# Side-chain chemistry of a minibinder against a phage tail assembly protein

The site on this phage tail assembly protein asks a binder to cover two kinds of surface at once: strands with backbone groups available for hydrogen bonding, and a helix bearing large hydrophobic side chains. The problem is to bury the nonpolar groups without stranding the polar ones.

Target sequence: MKEIKLSKSVRAHGDELHVLELREPTGKDVRELGFPYTASGDAGVKMDAGVIAKYISRLAGVPPSSVDEMQPSDLNTISWEIVGFFLGNSAQDNS

Starting 75-residue minibinder: SSSEEEEEEEAKARNNIQNIEGFVAFFQKQGRHSAFARELMRELVRVIERLMRRNPQFRGQLRRLLRALQRLLAQ

Folding the sequences together gives this model.
Amino acid sequence: MKEIKLSKSVRAHGDELHVLELREPTGKDVRELGFPYTASGDAGVKMDAGVIAKYISRLAGVPPSSVDEMQPSDLNTISWEIVGFFLGNSAQDNS
Amino acid sequence: SSSEEEEEEEAKARNNIQNIEGFVAFFQKQGRHSAFARELMRELVRVIERLMRRNPQFRGQLRRLLRALQRLLAQ
Repeated sequence: MKEIKLSKSVRAHGDELHVLELREPTGKDVRELGFPYTASGDAGVKMDAGVIAKYISRLAGVPPSSVDEMQPSDLNTISWEIVGFFLGNSAQDNS
Repeated sequence: SSSEEEEEEEAKARNNIQNIEGFVAFFQKQGRHSAFARELMRELVRVIERLMRRNPQFRGQLRRLLRALQRLLAQ
């Protein structure tokens, strides 16, 4: 479970949330939603904002309208946390 | 017109570079990289090489990113 503080709260299920808690994705989540980025083809490399939004909604248990309310900086932060689940161990410090 | 197409192509390249910079910074913060992460780094190298061919004006930036990824992959 990864806790993310929002710079601006969002509404979910009638509540005001200042923090999202993300569970780790499973193989089923990946099969159903795909990977949160694309790297190859003529398009090059990008984060897939649509897939990211689906991961936020599923992993945090909030409706898509909550994701639509997020500040772009919060979305960017959360995007990298989600990508981190795929690319290595979560939240490691190498100090 | 064709001027609009040129601007769109350059904007696409700038967006790709920005995205690659984000991934490189992310990887540099990690102490270890999974096989999946290393596979993505190799794909980013290929993307950088294509961008350098299409966008000579960005070769300096792209070489820096390429070297950073190569150093990460050598670990």

All structures and binding effects described here are inferred by computation, and none is measured.

Binder helix 1 initially lays Phe23, Phe26 and Phe27 against target Leu87, while Asn16 and Asn19 hydrogen-bond to the backbone of target Val45. Helix 2 runs from target Leu87 toward the strands. Each round tests replacements in the binder against the incumbent, the best design so far.

## Helix 2 and the flanks of the interface

Round 1, p.Gly22Phe + p.Glu43Lys, lowers predicted affinity. Binder Gly22 grazes target Trp80, and Glu43 rests on target Ala39 and Ser40. The variant has no reliable pose, so neither added bulk nor charge reversal can be singled out.

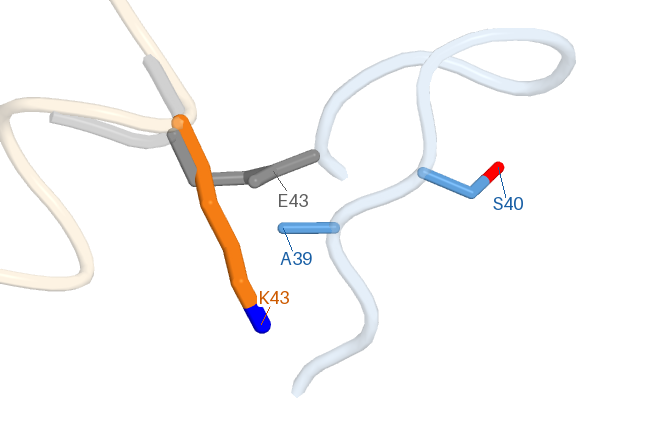
Close-up of p.Glu43Lys, with the old side chain gray, the new one orange, and target Ala39 and Ser40 blue. Dashes in these pictures mark polar contacts in a single prediction; the description keeps to bonds found in a majority of the models.

In round 2, p.Phe36Asn gives much higher predicted affinity and becomes the incumbent. The phenylalanine packs against target Phe35, Tyr37, Phe86 and Leu87, whereas asparagine only brushes the last two. Binder Phe23 gains target Met47, and Ala37 eases off Leu87. Despite its contacts, the ring may crowd this edge, so that a small polar residue lets the helices settle better.

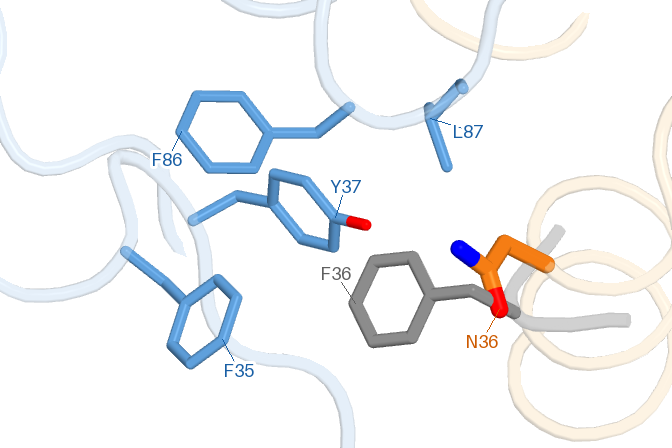
The p.Phe36Asn replacement beside target Phe35, Tyr37, Phe86 and Leu87.

Round 3, p.Arg32Gln + p.Asn36Ser, is predicted to be neutral, and the incumbent stays. Glutamine gives up the arginine's contacts with target Asn94 and Ser95 and merely skims Asn89, while serine sits as lightly as asparagine. Those contacts with the target's tail appear dispensable.

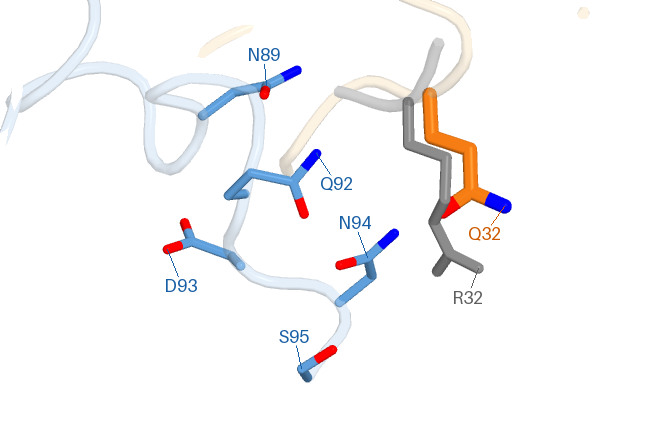
The p.Arg32Gln replacement near target Asn89 and the tail from Gln92 to Ser95.

With p.Asn36Arg + p.Leu44His, round 4 is expected to yield a far weaker binder and is discarded. No dependable pose emerges. A long cation beside target Phe86 and Leu87 could be responsible, as could a polar ring where leucine covered target Val45.

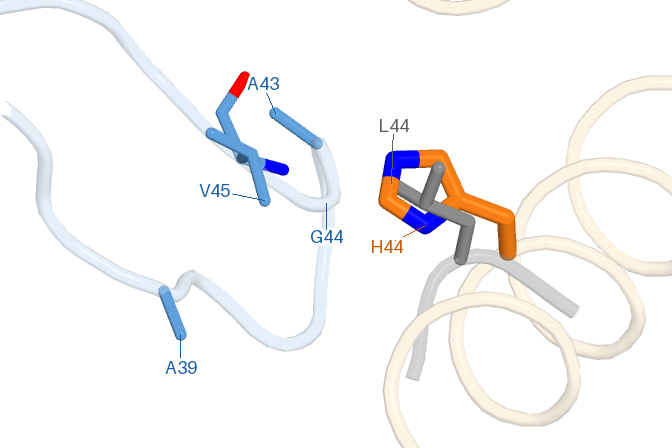
The p.Leu44His replacement near target Ala39, Ala43, Gly44 and Val45.

Round 5, p.Gly31Pro + p.Leu44Ile, is predicted to be beneficial, and both replacements are kept. Binder position 31 makes no steady target contact as either residue. Isoleucine retains leucine's contact with target Val45, and binder Val47 adds target Ser40 and Val45. Proline may stiffen the loop, or isoleucine may adjust the helix packing; their contributions are not separated.

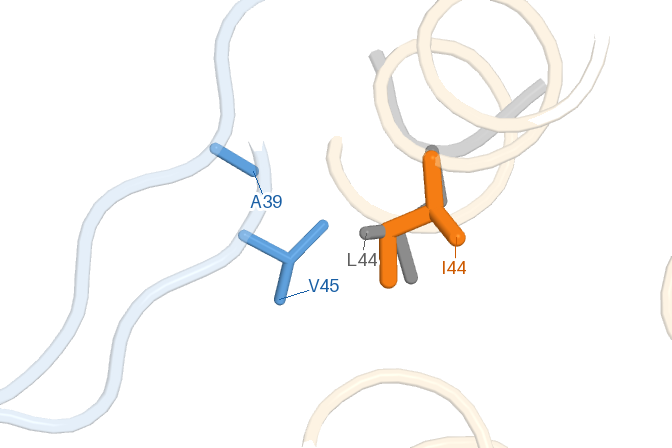
The p.Leu44Ile replacement beside target Ala39 and Val45.

Predicted affinity is lower in round 6, p.Asn36Phe + p.Val47Gln, so neither is adopted. The restored phenylalanine hardly reaches target Phe86 and Leu87. Glutamine trades valine's packing on target Ser40 and Val45 for backbone hydrogen bonds, but binder Asn16 and Ile20 lose their hold on the strand. Given round 2, phenylalanine alone could explain the decline.

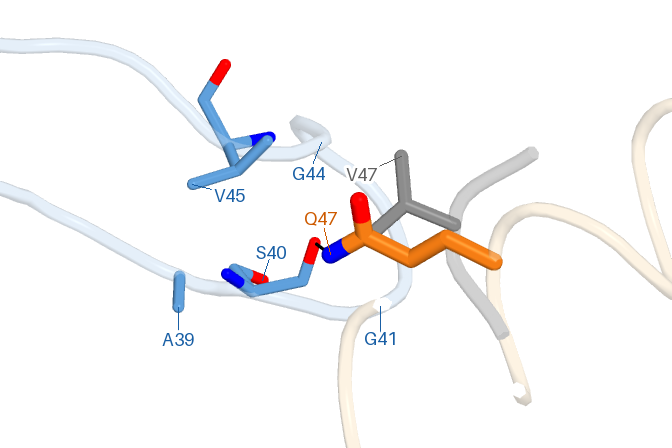
The p.Val47Gln replacement among target Ala39, Ser40, Gly41, Gly44 and Val45.

Round 7, p.Glu43Gln, leaves predicted affinity about the same and the incumbent in place. Glutamate packs on target Ala39 and Ser40 and hydrogen-bonds to the Gly41 backbone; glutamine only grazes Ala39. Binder Ser34 gains a bond to the target Gly88 backbone. The negative charge seems unnecessary.

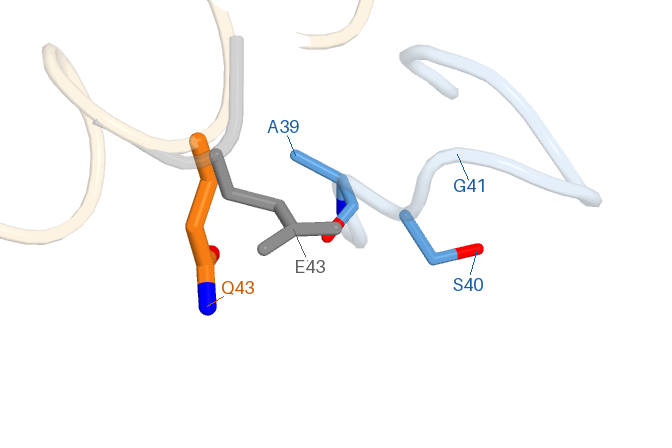
The p.Glu43Gln replacement next to target Ala39, Ser40 and Gly41.

## The contact face of helix 1

Round 8, p.Phe23Trp + p.Asn36Ile, is predicted to be strongly deleterious and is dropped. Tryptophan keeps target Tyr37, Val45 and Trp80, exchanges Met47 for Val83 and Leu87, and hydrogen-bonds to the Val45 backbone. Isoleucine touches little. The pose shifts, and binder Asn16 loses its bond to Val45. The larger ring may displace helix 1, although the replacement at 36 could also contribute.

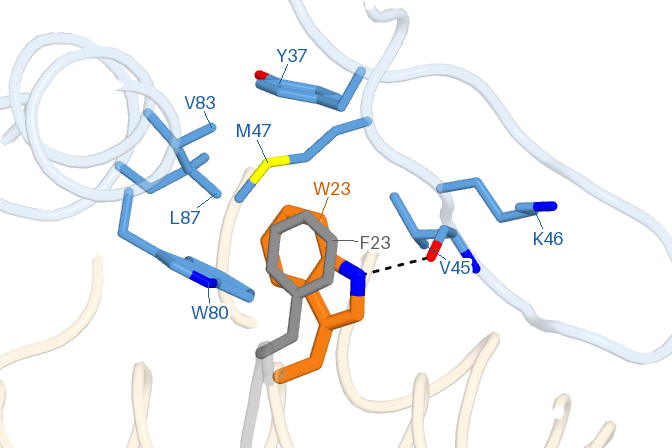
The p.Phe23Trp replacement amid target Tyr37, Val45, Met47, Trp80, Val83 and Leu87.

A weaker binder is expected from round 9, p.Phe26Ile + p.Glu43Ile, and the incumbent stands. Ile26 keeps the ring's partners, target Trp80, Gly84 and Leu87, and adds Val83. Ile43 cannot make glutamate's hydrogen bond to target Gly41. Binder Ser34 and Leu40 lose target Leu87, and Ile44 loses Val45, suggesting that one or both replacements unsettle helix 2.

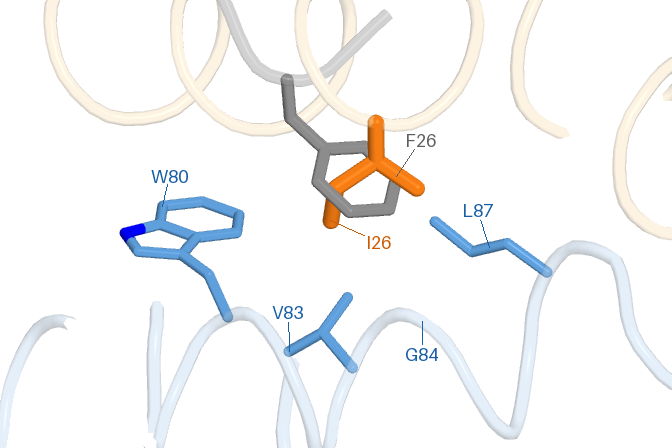
The p.Phe26Ile replacement against target Trp80, Val83, Gly84 and Leu87.

In round 10, p.Phe27Asn + p.Ala35Pro makes predicted affinity much lower and is rejected. The variant cannot be placed with confidence. Asparagine removes a hydrophobic partner of target Leu87, while proline, at a position without steady target contact, could distort the start of helix 2.

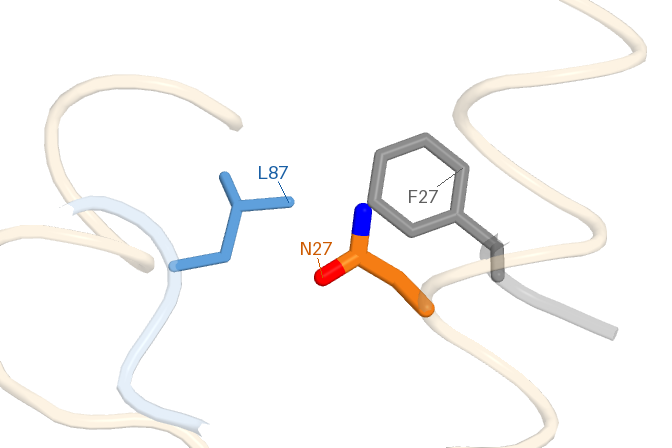
The p.Phe27Asn replacement beside target Leu87.

Round 11, p.Asn16Glu + p.Phe27Val, is predicted to be severely deleterious and is not retained. Again the pose is uncertain. Glutamate cannot donate a side-chain hydrogen bond to the target Val45 backbone as asparagine can, and valine may be too short to reach target Leu87. Either could account for the result.

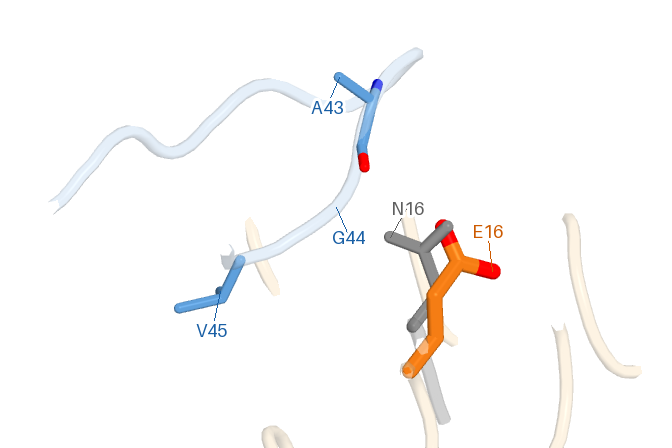
The p.Asn16Glu replacement near target Ala43, Gly44 and Val45.

## The surroundings of target Leu87 and the strands

Round 12, p.Ala37Leu + p.Glu43Met, is expected to give a much weaker binder and is set aside. Leucine presses on target Leu87, which alanine scarcely touches, but binder Phe26 and Phe27 both lose that residue. Methionine keeps target Ala39 while giving up Ser40 and the Gly41 bond. The added bulk at 37 may push the rings away.

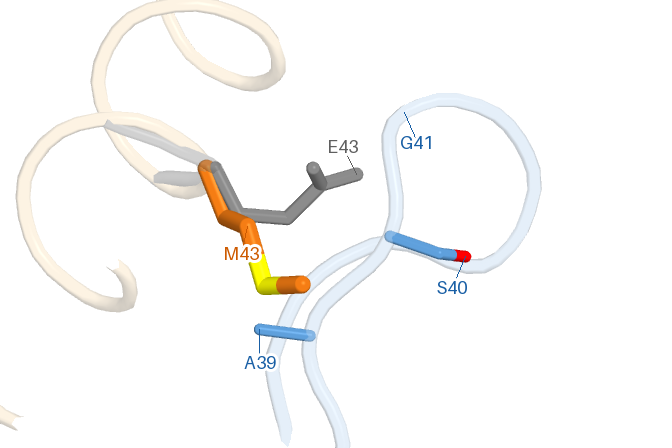
The p.Glu43Met replacement beside target Ala39, Ser40 and Gly41.

For p.Ala37Val alone, in round 13, predicted affinity is lower, so alanine stays. Valine also packs on target Leu87, and binder Phe27 and Ser34 lose their contacts with it. Gains elsewhere, including a bond from binder Arg50 to the target Asp42 backbone, do not compensate. This supports the inference that position 37 has little spare room.

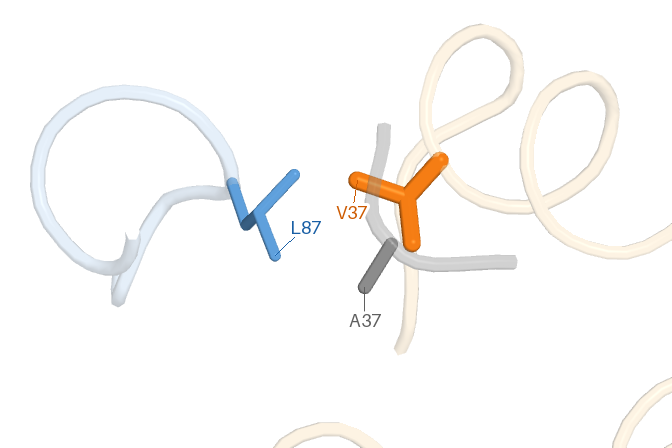
The p.Ala37Val replacement next to target Leu87.

Round 14, p.Ser34Thr, is predicted to be neutral, and serine remains. Both hydroxyl-bearing residues hydrogen-bond to the target Leu87 backbone. Threonine's added packing on target Gly88 brings no evident benefit.

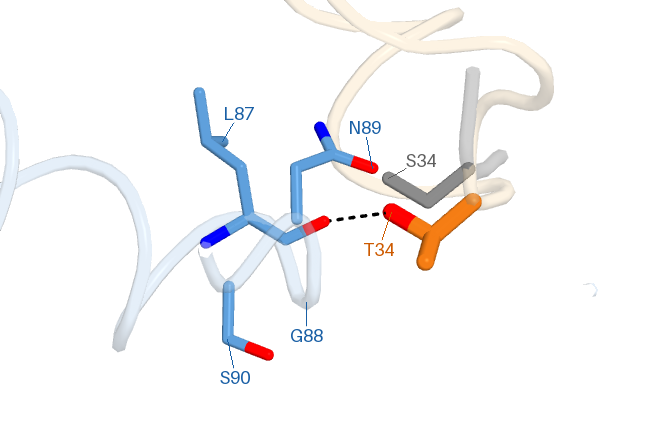
The p.Ser34Thr replacement near target Leu87, Gly88, Asn89 and Ser90.

Round 15, p.Asn16Ser + p.Leu40Phe, is expected to produce a stronger binder, which becomes the incumbent. Serine preserves the bond to the target Val45 backbone but no longer packs on Gly44. Phenylalanine keeps leucine's partners, target Tyr37 and Leu87, and extends over Thr38 and Ala39. Binder Phe23, Phe26 and Val47 gain contacts, while Ser34 loses its Leu87 bond and Glu43 its packing. Broader coverage of the strand is a plausible cause, though neither replacement is tested alone.

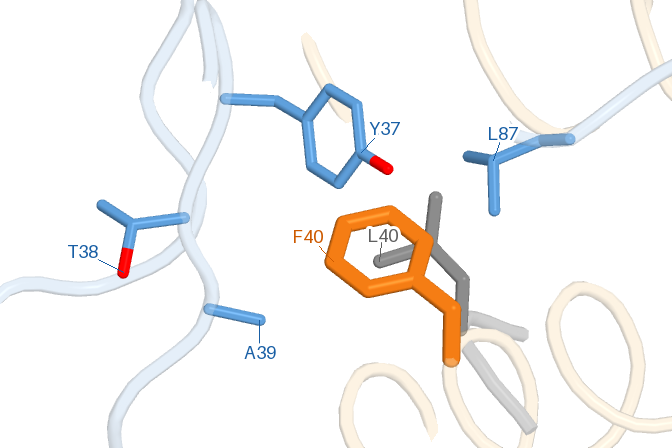
The p.Leu40Phe replacement against target Tyr37, Thr38, Ala39 and Leu87.

Predicted affinity is essentially unchanged by p.Arg46Ala in round 16, and arginine is kept. Neither side chain contacts the target steadily, which probably explains the indifference.

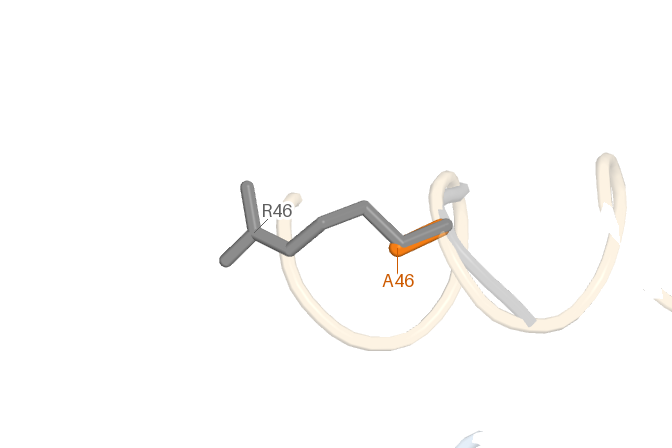
The p.Arg46Ala replacement, with no target residue near enough to be drawn.

## The interface as a whole

The best design comes from round 15 and carries p.Asn16Ser + p.Gly31Pro + p.Phe36Asn + p.Leu40Phe + p.Leu44Ile. Its modelled interface is confident, and its predicted affinity is far higher than at the start.

Final sequence: SSSEEEEEEEAKARNSIQNIEGFVAFFQKQPRHSANAREFMREIVRVIERLMRRNPQFRGQLRRLLRALQRLLAQ

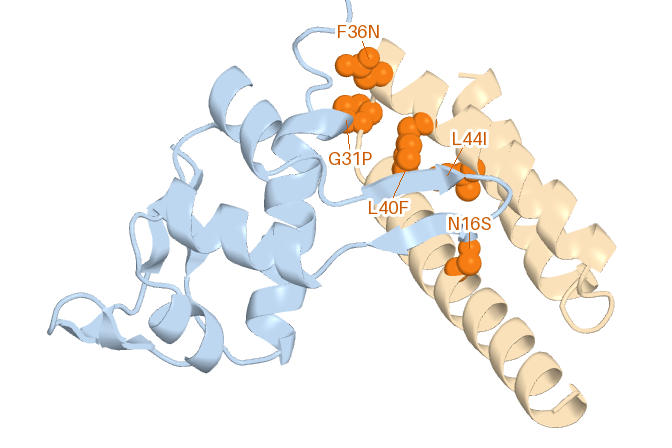
The final complex, with the target pale blue, the binder pale orange, and side chains that differ from the start as orange spheres.

The predictions favor a hydrophobic center in which binder phenylalanines at 23, 26, 27 and 40 surround target Leu87 and between them cover Tyr37 and Trp80. Along the strand, they favor aliphatic residues at binder positions 20, 44 and 47 against target Val45, with neutral polar residues at 16 and 19 bonding to its backbone. Much of this evidence comes from paired replacements, and positions 19 and 20 are never varied.

At the rim, binder Arg32 and Arg50 form modelled salt bridges with target Asp93 and Asp42, of untested value. Position 34 accepts threonine, 43 glutamine and 46 alanine, and proline is accommodated at 31.

The clearest predicted preferences are for a small polar residue at binder position 36 and for alanine at 37. Bulk at either is best avoided, and shrinking Phe27 or enlarging Phe23 also looks risky. In these models, an added contact is of little use if it displaces the residues holding target Leu87 and Val45.